Side-chain edits in a minibinder against a DUF5655 domain-containing protein

The starting design is a 90-residue minibinder modelled against a DUF5655 domain-containing protein from Actinomycetes.

Target sequence: MTGDRQWGRAVRLVEHLESLDGVKRKGTSAVPAWYVHNRLVARAESAERWIVRCPFDLRETLLREHPETFGVRPRLEAHTKVEAYPQEGDLDAICRAIDAAWEMQQPR

Starting binder sequence: MKELKKKALREALKELPKAKSEKELAEKVLKLVDEFGLPQRPHKDKKGKEFSIVALLDPDEGLLYAARMENGKVTKVYAFADESFKEINQ

Predicted starting complex, target first:
Amino acid sequence: MTGDRQWGRAVRLVEHLESLDGVKRKGTSAVPAWYVHNRLVARAESAERWIVRCPFDLRETLLREHPETFGVRPRLEAHTKVEAYPQEGDLDAICRAIDAAWEMQQPR
Amino acid sequence: MKELKKKALREALKELPKAKSEKELAEKVLKLVDEFGLPQRPHKDKKGKEFSIVALLDPDEGLLYAARMENGKVTKVYAFADESFKEINQ
């Protein structure tokens, strides 16, 4: 009945995001985005590429430790964001990055 | 008979991108969930609010879409694997 392998990748990220406290889905069905406190946590720009908010120091760590999972294109270098690749990457690492994005967006 | 249900589901899934709004899309998805008894996984958020995530699967092509359900209604649809949904207005 379930296609757990394919369902588990993108849907697992959705399930993780939808379970975070205070997170609201914005954007469209095709390009959903999740916010907390009106600040971006993550956006699914396509099935292959998501954008996750990320402090610069953590981004460098993620790129070094999980180069197959995260990337940063030149246009993103000056922004506290990291690209994530759900189809090929380590989903647990992406979920941890999402947790950090959620924490980043909390009120100080 | 099993093959006929698979074909009917596949054809219904192809109609989803024809929705003219996110609301219409959610209504079409709810009808599919009810008609075909689509698989759901229950969840509870940190405030204790219950919701479920529904998989909209083409049996031969795998997962195409997902939906969030609350209180018997579809509240969100996720179709990021299919560019045809980019034409649906918010």

The binder lays its sheet across a target helix bearing W7, V11, V14, E15 and E18. Binder strand 4 forms backbone hydrogen bonds with target R25 and S29, and binder E22 reaches the same serine from helix 2.

Nothing here is measured: the structures are predicted, and each binding change reflects a computed assessment of the variant's interface. Every trial edits the incumbent, the best design so far. Residues belong to the binder unless marked as the target's.

1. Q: What does L25I+I53V do? A: Computed binding goes down. In the incumbent, L25 in helix 2 only grazes target S29, while I53 on strand 2 rests against target E15. Valine shortens that side chain, and isoleucine suits a helix less well than leucine. Either could matter, but the variant has no reliable pose to inspect.

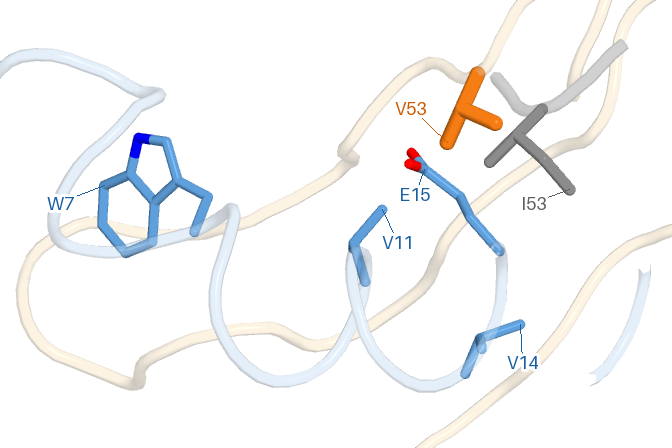
I53V near target W7, V11, V14 and E15, with the old side chain gray, the new one orange and target residues blue. These views use one predicted model apiece and draw its polar contacts as dashes; only those that persist from model to model count as bonds in the text.

2. Q: How does D45Y+K76E fare? A: It ranks worse. D45 on strand 1 lies at the fringe of target S19, and K76 on strand 4 leans on target R25. Glutamate should complement arginine, which casts suspicion on the bulky tyrosine, though the binder's placement is too uncertain to tell.

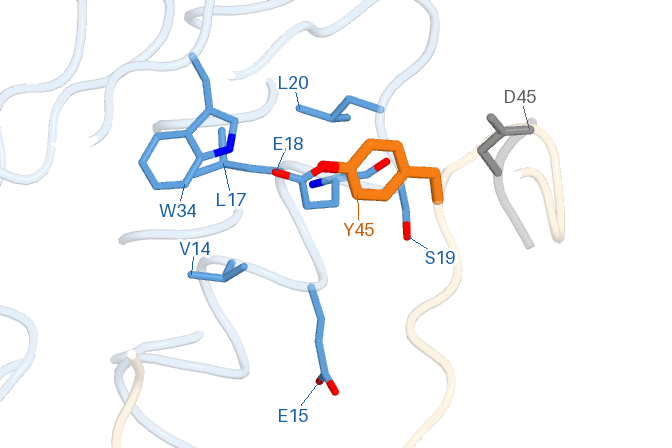
D45Y overlaid on the incumbent's pose, near target E15, E18 and S19.

3. Q: What follows from K76E+Y78S? A: Computed binding goes up, and this becomes the incumbent. E76 forms a salt bridge with target R25, despite lying near the like charge of target E18. Y78 touched target V14, R25, P32 and W34 and hydrogen-bonded to target E18; serine keeps only the proline contact. The binder shifts, bringing I53 onto target V11, F80 onto target A44 and D82 onto target A47. Removing the ring may let the sheet settle better.

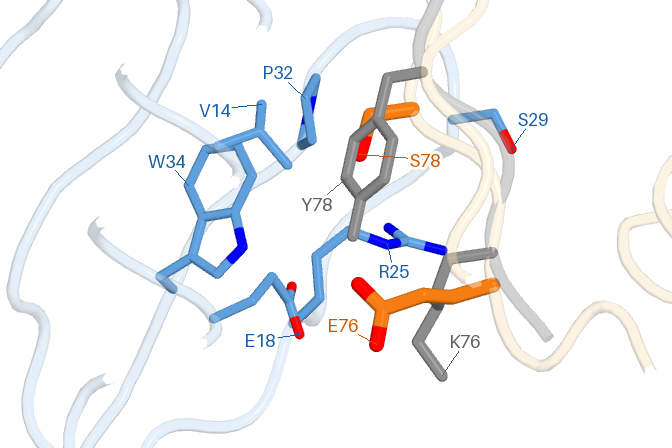
Y78S and K76E beside target E18, R25, P32 and W34.

4. Q: What is the effect of R41I+F51I? A: It is predicted to weaken binding greatly, and no dependable pose emerges. The loop residue R41 made a salt bridge with target E15, and F51 on strand 2 covered target E18 and S19. Isoleucine supplies neither the charge nor the broad ring, so either loss could be responsible.

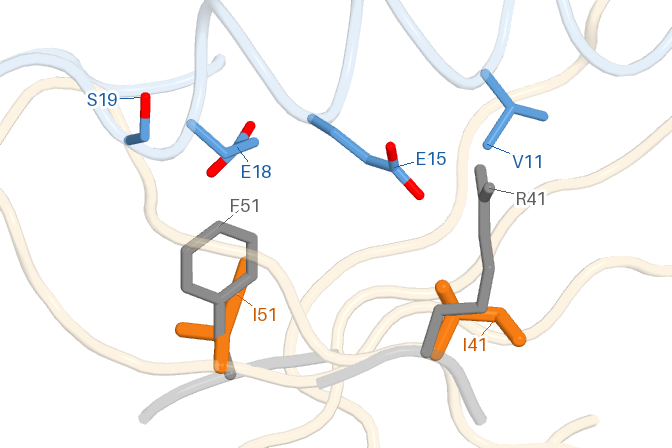
R41I and F51I overlaid on the incumbent's pose, near target E15, E18 and S19.

5. Q: Where does L57I+S78Y rank? A: It scores below the incumbent. Position 57 on strand 2 touches target W7 with either side chain. Tyrosine recovers its broad contacts and its hydrogen bond to target E18, but the binder moves, taking F51 off target S19 and I53 off target V11. A richer local fit seems to cost packing elsewhere.

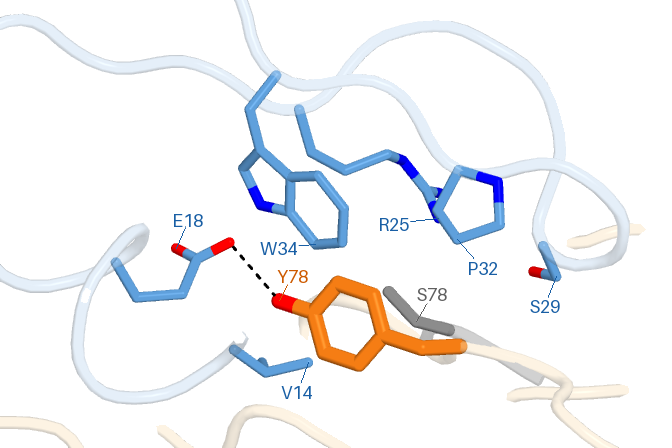
S78Y among target V14, E18, R25, P32 and W34.

6. Q: How does the calculation treat I53R+S78V? A: The pair is strongly disfavored. I53 lay against target V11, V14 and E15, and S78 against target P32. Arginine would bring charge onto a largely nonpolar patch, a plausible cause, but without a trustworthy pose the valine cannot be cleared.

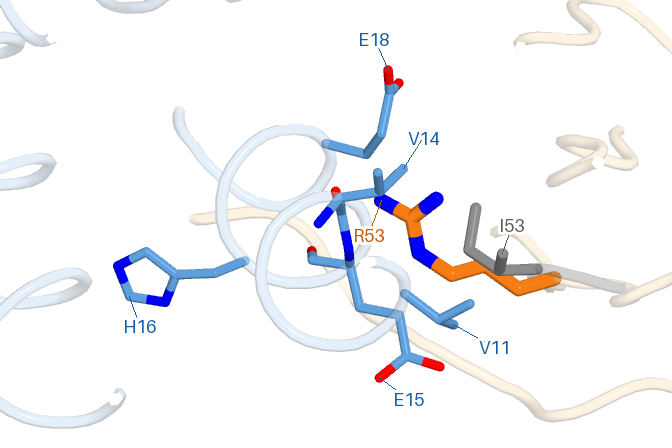
I53R overlaid on the incumbent's pose, facing target V11, V14 and E15.

7. Q: What happens with D45M+F85Q? A: Computed binding drops sharply, and the binder cannot be placed with confidence. D45 touched target S19, while F85 reached from a loop to target Q6, W7 and A47. Glutamine probably replaces that aromatic packing poorly, though methionine may also contribute.

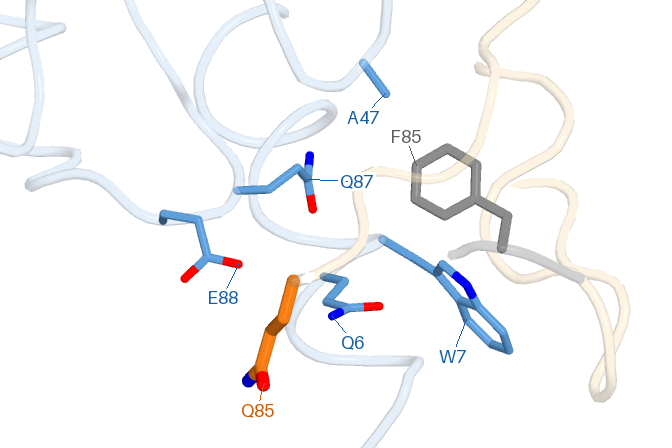
F85Q overlaid on the incumbent's pose, near target Q6, W7 and A47.

8. Q: How does K46L+L64R compare? A: It ranks far worse, with no settled pose. The loop residue K46 touched target D21 and shared a backbone hydrogen bond with target S19. L64 on strand 3 sat against target W7 and V11, where burying an arginine is likely to be costly.

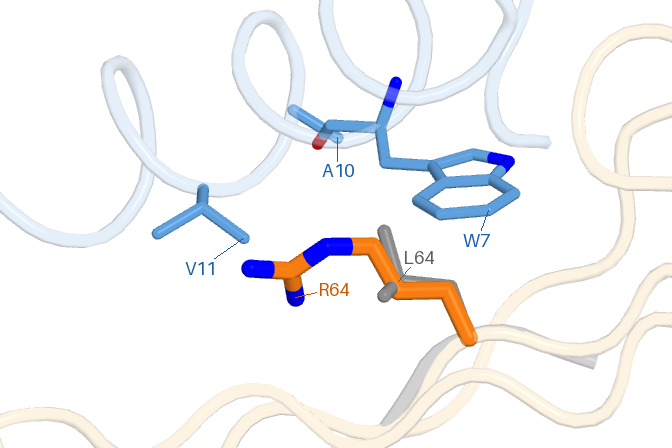
L64R overlaid on the incumbent's pose, beside target W7, A10 and V11.

9. Q: What does R41K+E76N do? A: It is predicted to strengthen binding greatly, and both edits pass into the new incumbent. N76 gives up the salt bridge to target R25 but still rests against it, and a hydrogen bond to target E18 replaces the like-charge encounter. K41 holds no steady contact, so the salt bridge to target E15 goes, as does the hydrogen bond from H43. Meanwhile S78 gains a hydrogen bond to target R25, E22 meets target T28 and S84 meets target Q6. A neutral amide between opposite target charges is an attractive explanation, although the edits are not tested apart.

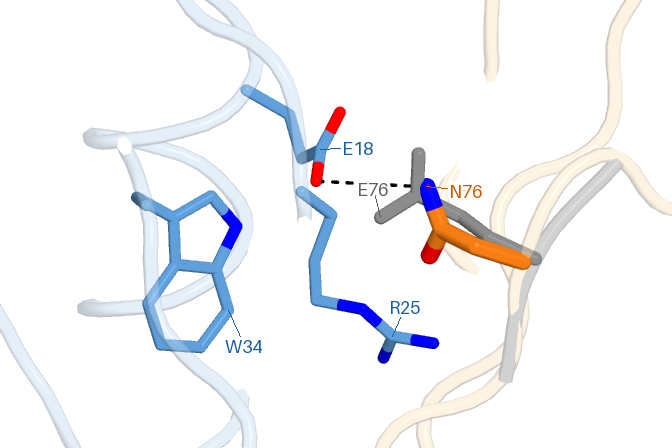
E76N with target E18, R25 and W34.

10. Q: What comes of D45S+S84A? A: Computed binding is about unchanged, and the incumbent stays. S45 still touches target S19, and A84 keeps its loop's contact with target Q6, so neither contact seems to need the original side chain. Elsewhere, K41 gains a salt bridge to target E15, while I53 leaves target V14 and A55 leaves target W7.

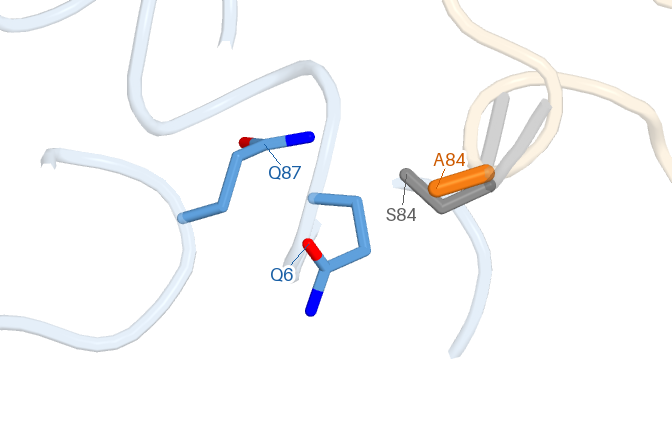
S84A near target Q6 and Q87.

11. Q: Where does L64F+R68Y land? A: It scores far below the incumbent and lacks a credible pose. On strand 3, L64 fitted against target W7 and V11, and R68 formed a salt bridge with target E18. Phenylalanine may crowd the first site, and tyrosine cannot supply the charge at the second.

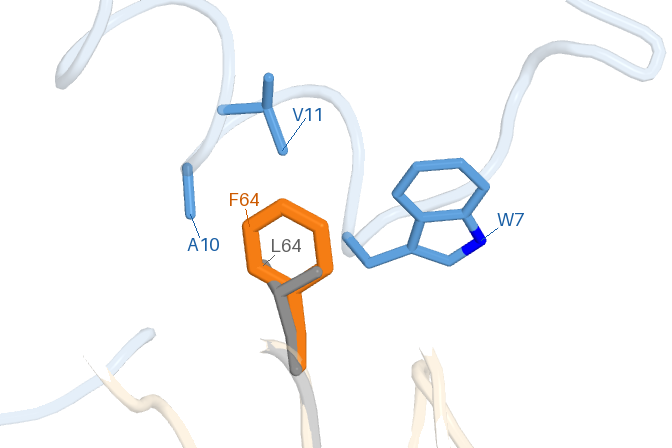
L64F overlaid on the incumbent's pose, beside target W7, A10 and V11.

12. Q: How does L57P+A79V fare? A: It ranks roughly level and is not kept. Proline still touches target W7. V79 on strand 4 retains the backbone hydrogen bond to target S29 and adds packing there. A bond made through the main chain can survive a side-chain swap, which may explain the tolerance.

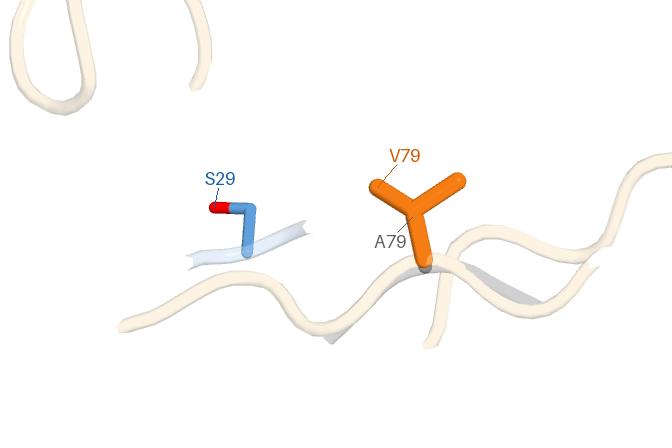
A79V next to target S29.

13. Q: What is the result of F51R+S78Y? A: The calculation strongly disfavors it. R51 trades the ring's packing against target E18 and S19 for a hydrogen bond to that glutamate's backbone. Y78 hydrogen-bonds to target E18 and W34 in place of target R25. It also touches target V14, which I53 and A66 both leave, and E22 loses a hydrogen bond to target S29. As in trial 5, tyrosine may displace its neighbors, though again it has a companion edit.

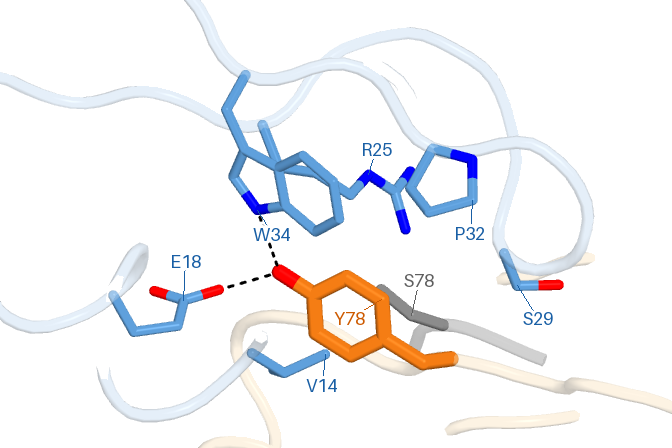
S78Y with target V14, E18, R25, P32 and W34.

14. Q: What does K46S+V77I do? A: It scores about the same, so the incumbent stands. S46 keeps touching target D21 and adds hydrogen bonds to target D21 and S19. I77 preserves strand 4's backbone bond to target R25 and reaches target S29. These gains may be offset as E22 loses its salt bridge to target R25 and F80 leaves target P32.

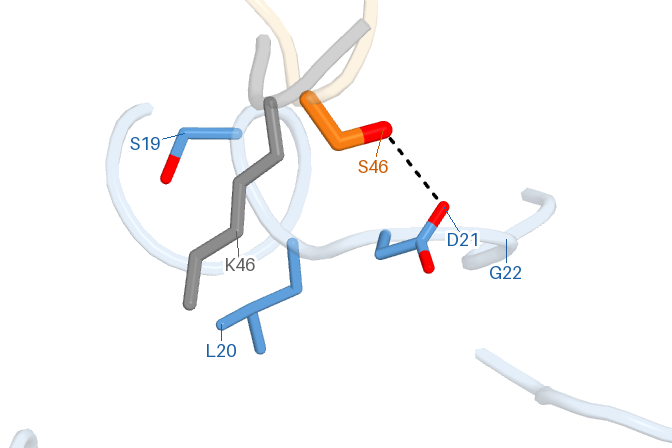
K46S beside target S19 and D21.

15. Q: How does D45K+R68D rank? A: It ranks far worse, leaving the pose unresolved. Both charges are reversed. D45 simply rested on target S19, whereas R68 paired with target E18, so an aspartate at 68 would be expected to turn attraction into repulsion. The lysine's share is unknown.

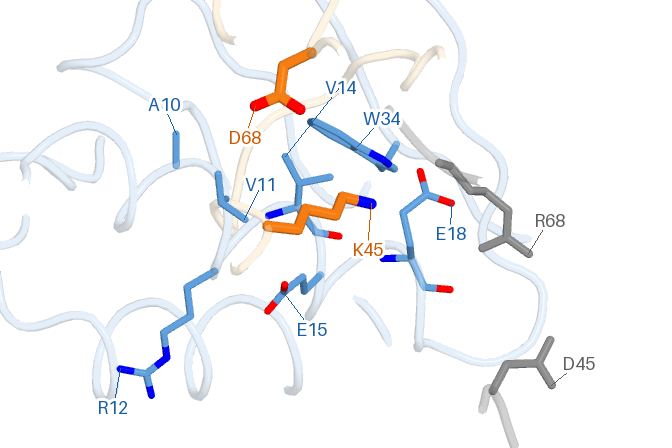
D45K and R68D overlaid on the incumbent's pose, near target V14, E15 and E18.

16. Q: What follows from K47N+F85V? A: Computed binding goes down steeply. The loop residue K47 hardly reached target D21, and asparagine now hydrogen-bonds to it. F85 spanned target Q6, W7 and A47, but valine reaches only the tryptophan. Together with trial 7, this suggests that the ring matters more than the added hydrogen bonding.

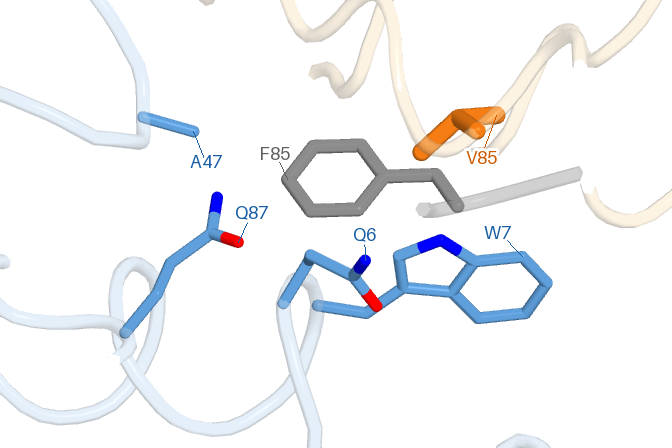
F85V near target Q6, W7 and A47.

17. Q: What happens with E22L+V77W? A: A large weakening of binding is predicted, with no reliable placement. E22 formed a salt bridge with target R25 and hydrogen bonds with target S29, which a leucine side chain cannot make. V77 held target R25 through its backbone, and bulky tryptophan could disturb that close approach.

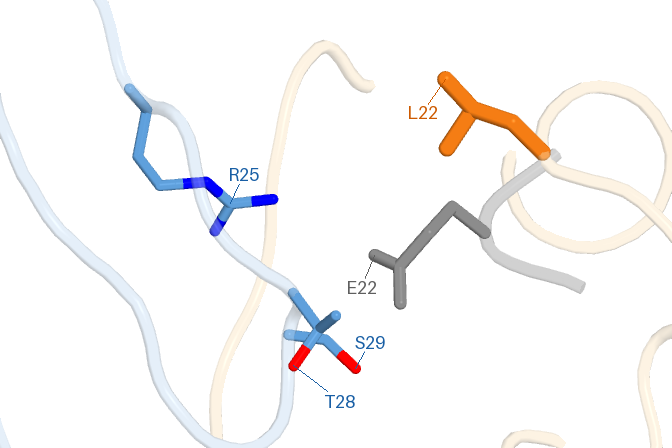
E22L overlaid on the incumbent's pose, beside target R25, T28 and S29.

The best design overall comes from trial 9. It carries R41K+K76N+Y78S relative to the start and ranks far better in computed binding.

Final binder sequence: MKELKKKALREALKELPKAKSEKELAEKVLKLVDEFGLPQKPHKDKKGKEFSIVALLDPDEGLLYAARMENGKVTNVSAFADESFKEINQ

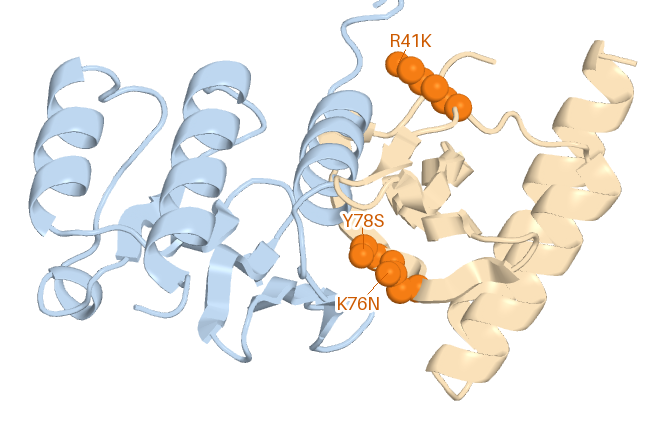
The final complex, with the target pale blue, the binder pale orange and the side chains changed by R41K+K76N+Y78S as orange spheres.

The predictions favor a nonpolar sheet face over target W7, V11 and V14, with aliphatic side chains at binder positions 53 and 64. Aromatic rings flank it: F51 over target E18 and S19, F80 between target V14 and A47, and F85 against target W7. Around this core they favor matched polar groups, with R68 facing target E18, E22 holding target R25 and S29, and a neutral asparagine at 76 between target E18 and R25. A small serine at 78 appears to let the sheet seat well, while the backbone at 77 and 79 ties strand 4 to the target.

The calculation tolerates serine at 45 and 46, proline at 57, isoleucine at 77, valine at 79 and alanine at 84, and it does not require a salt bridge from 41. Because edits come in pairs, the cautions are inferences: avoid charge in the nonpolar core, loss of the rings at 51 and 85, loss of the charges at 22 and 68, and large aromatics at 64, 77 or 78.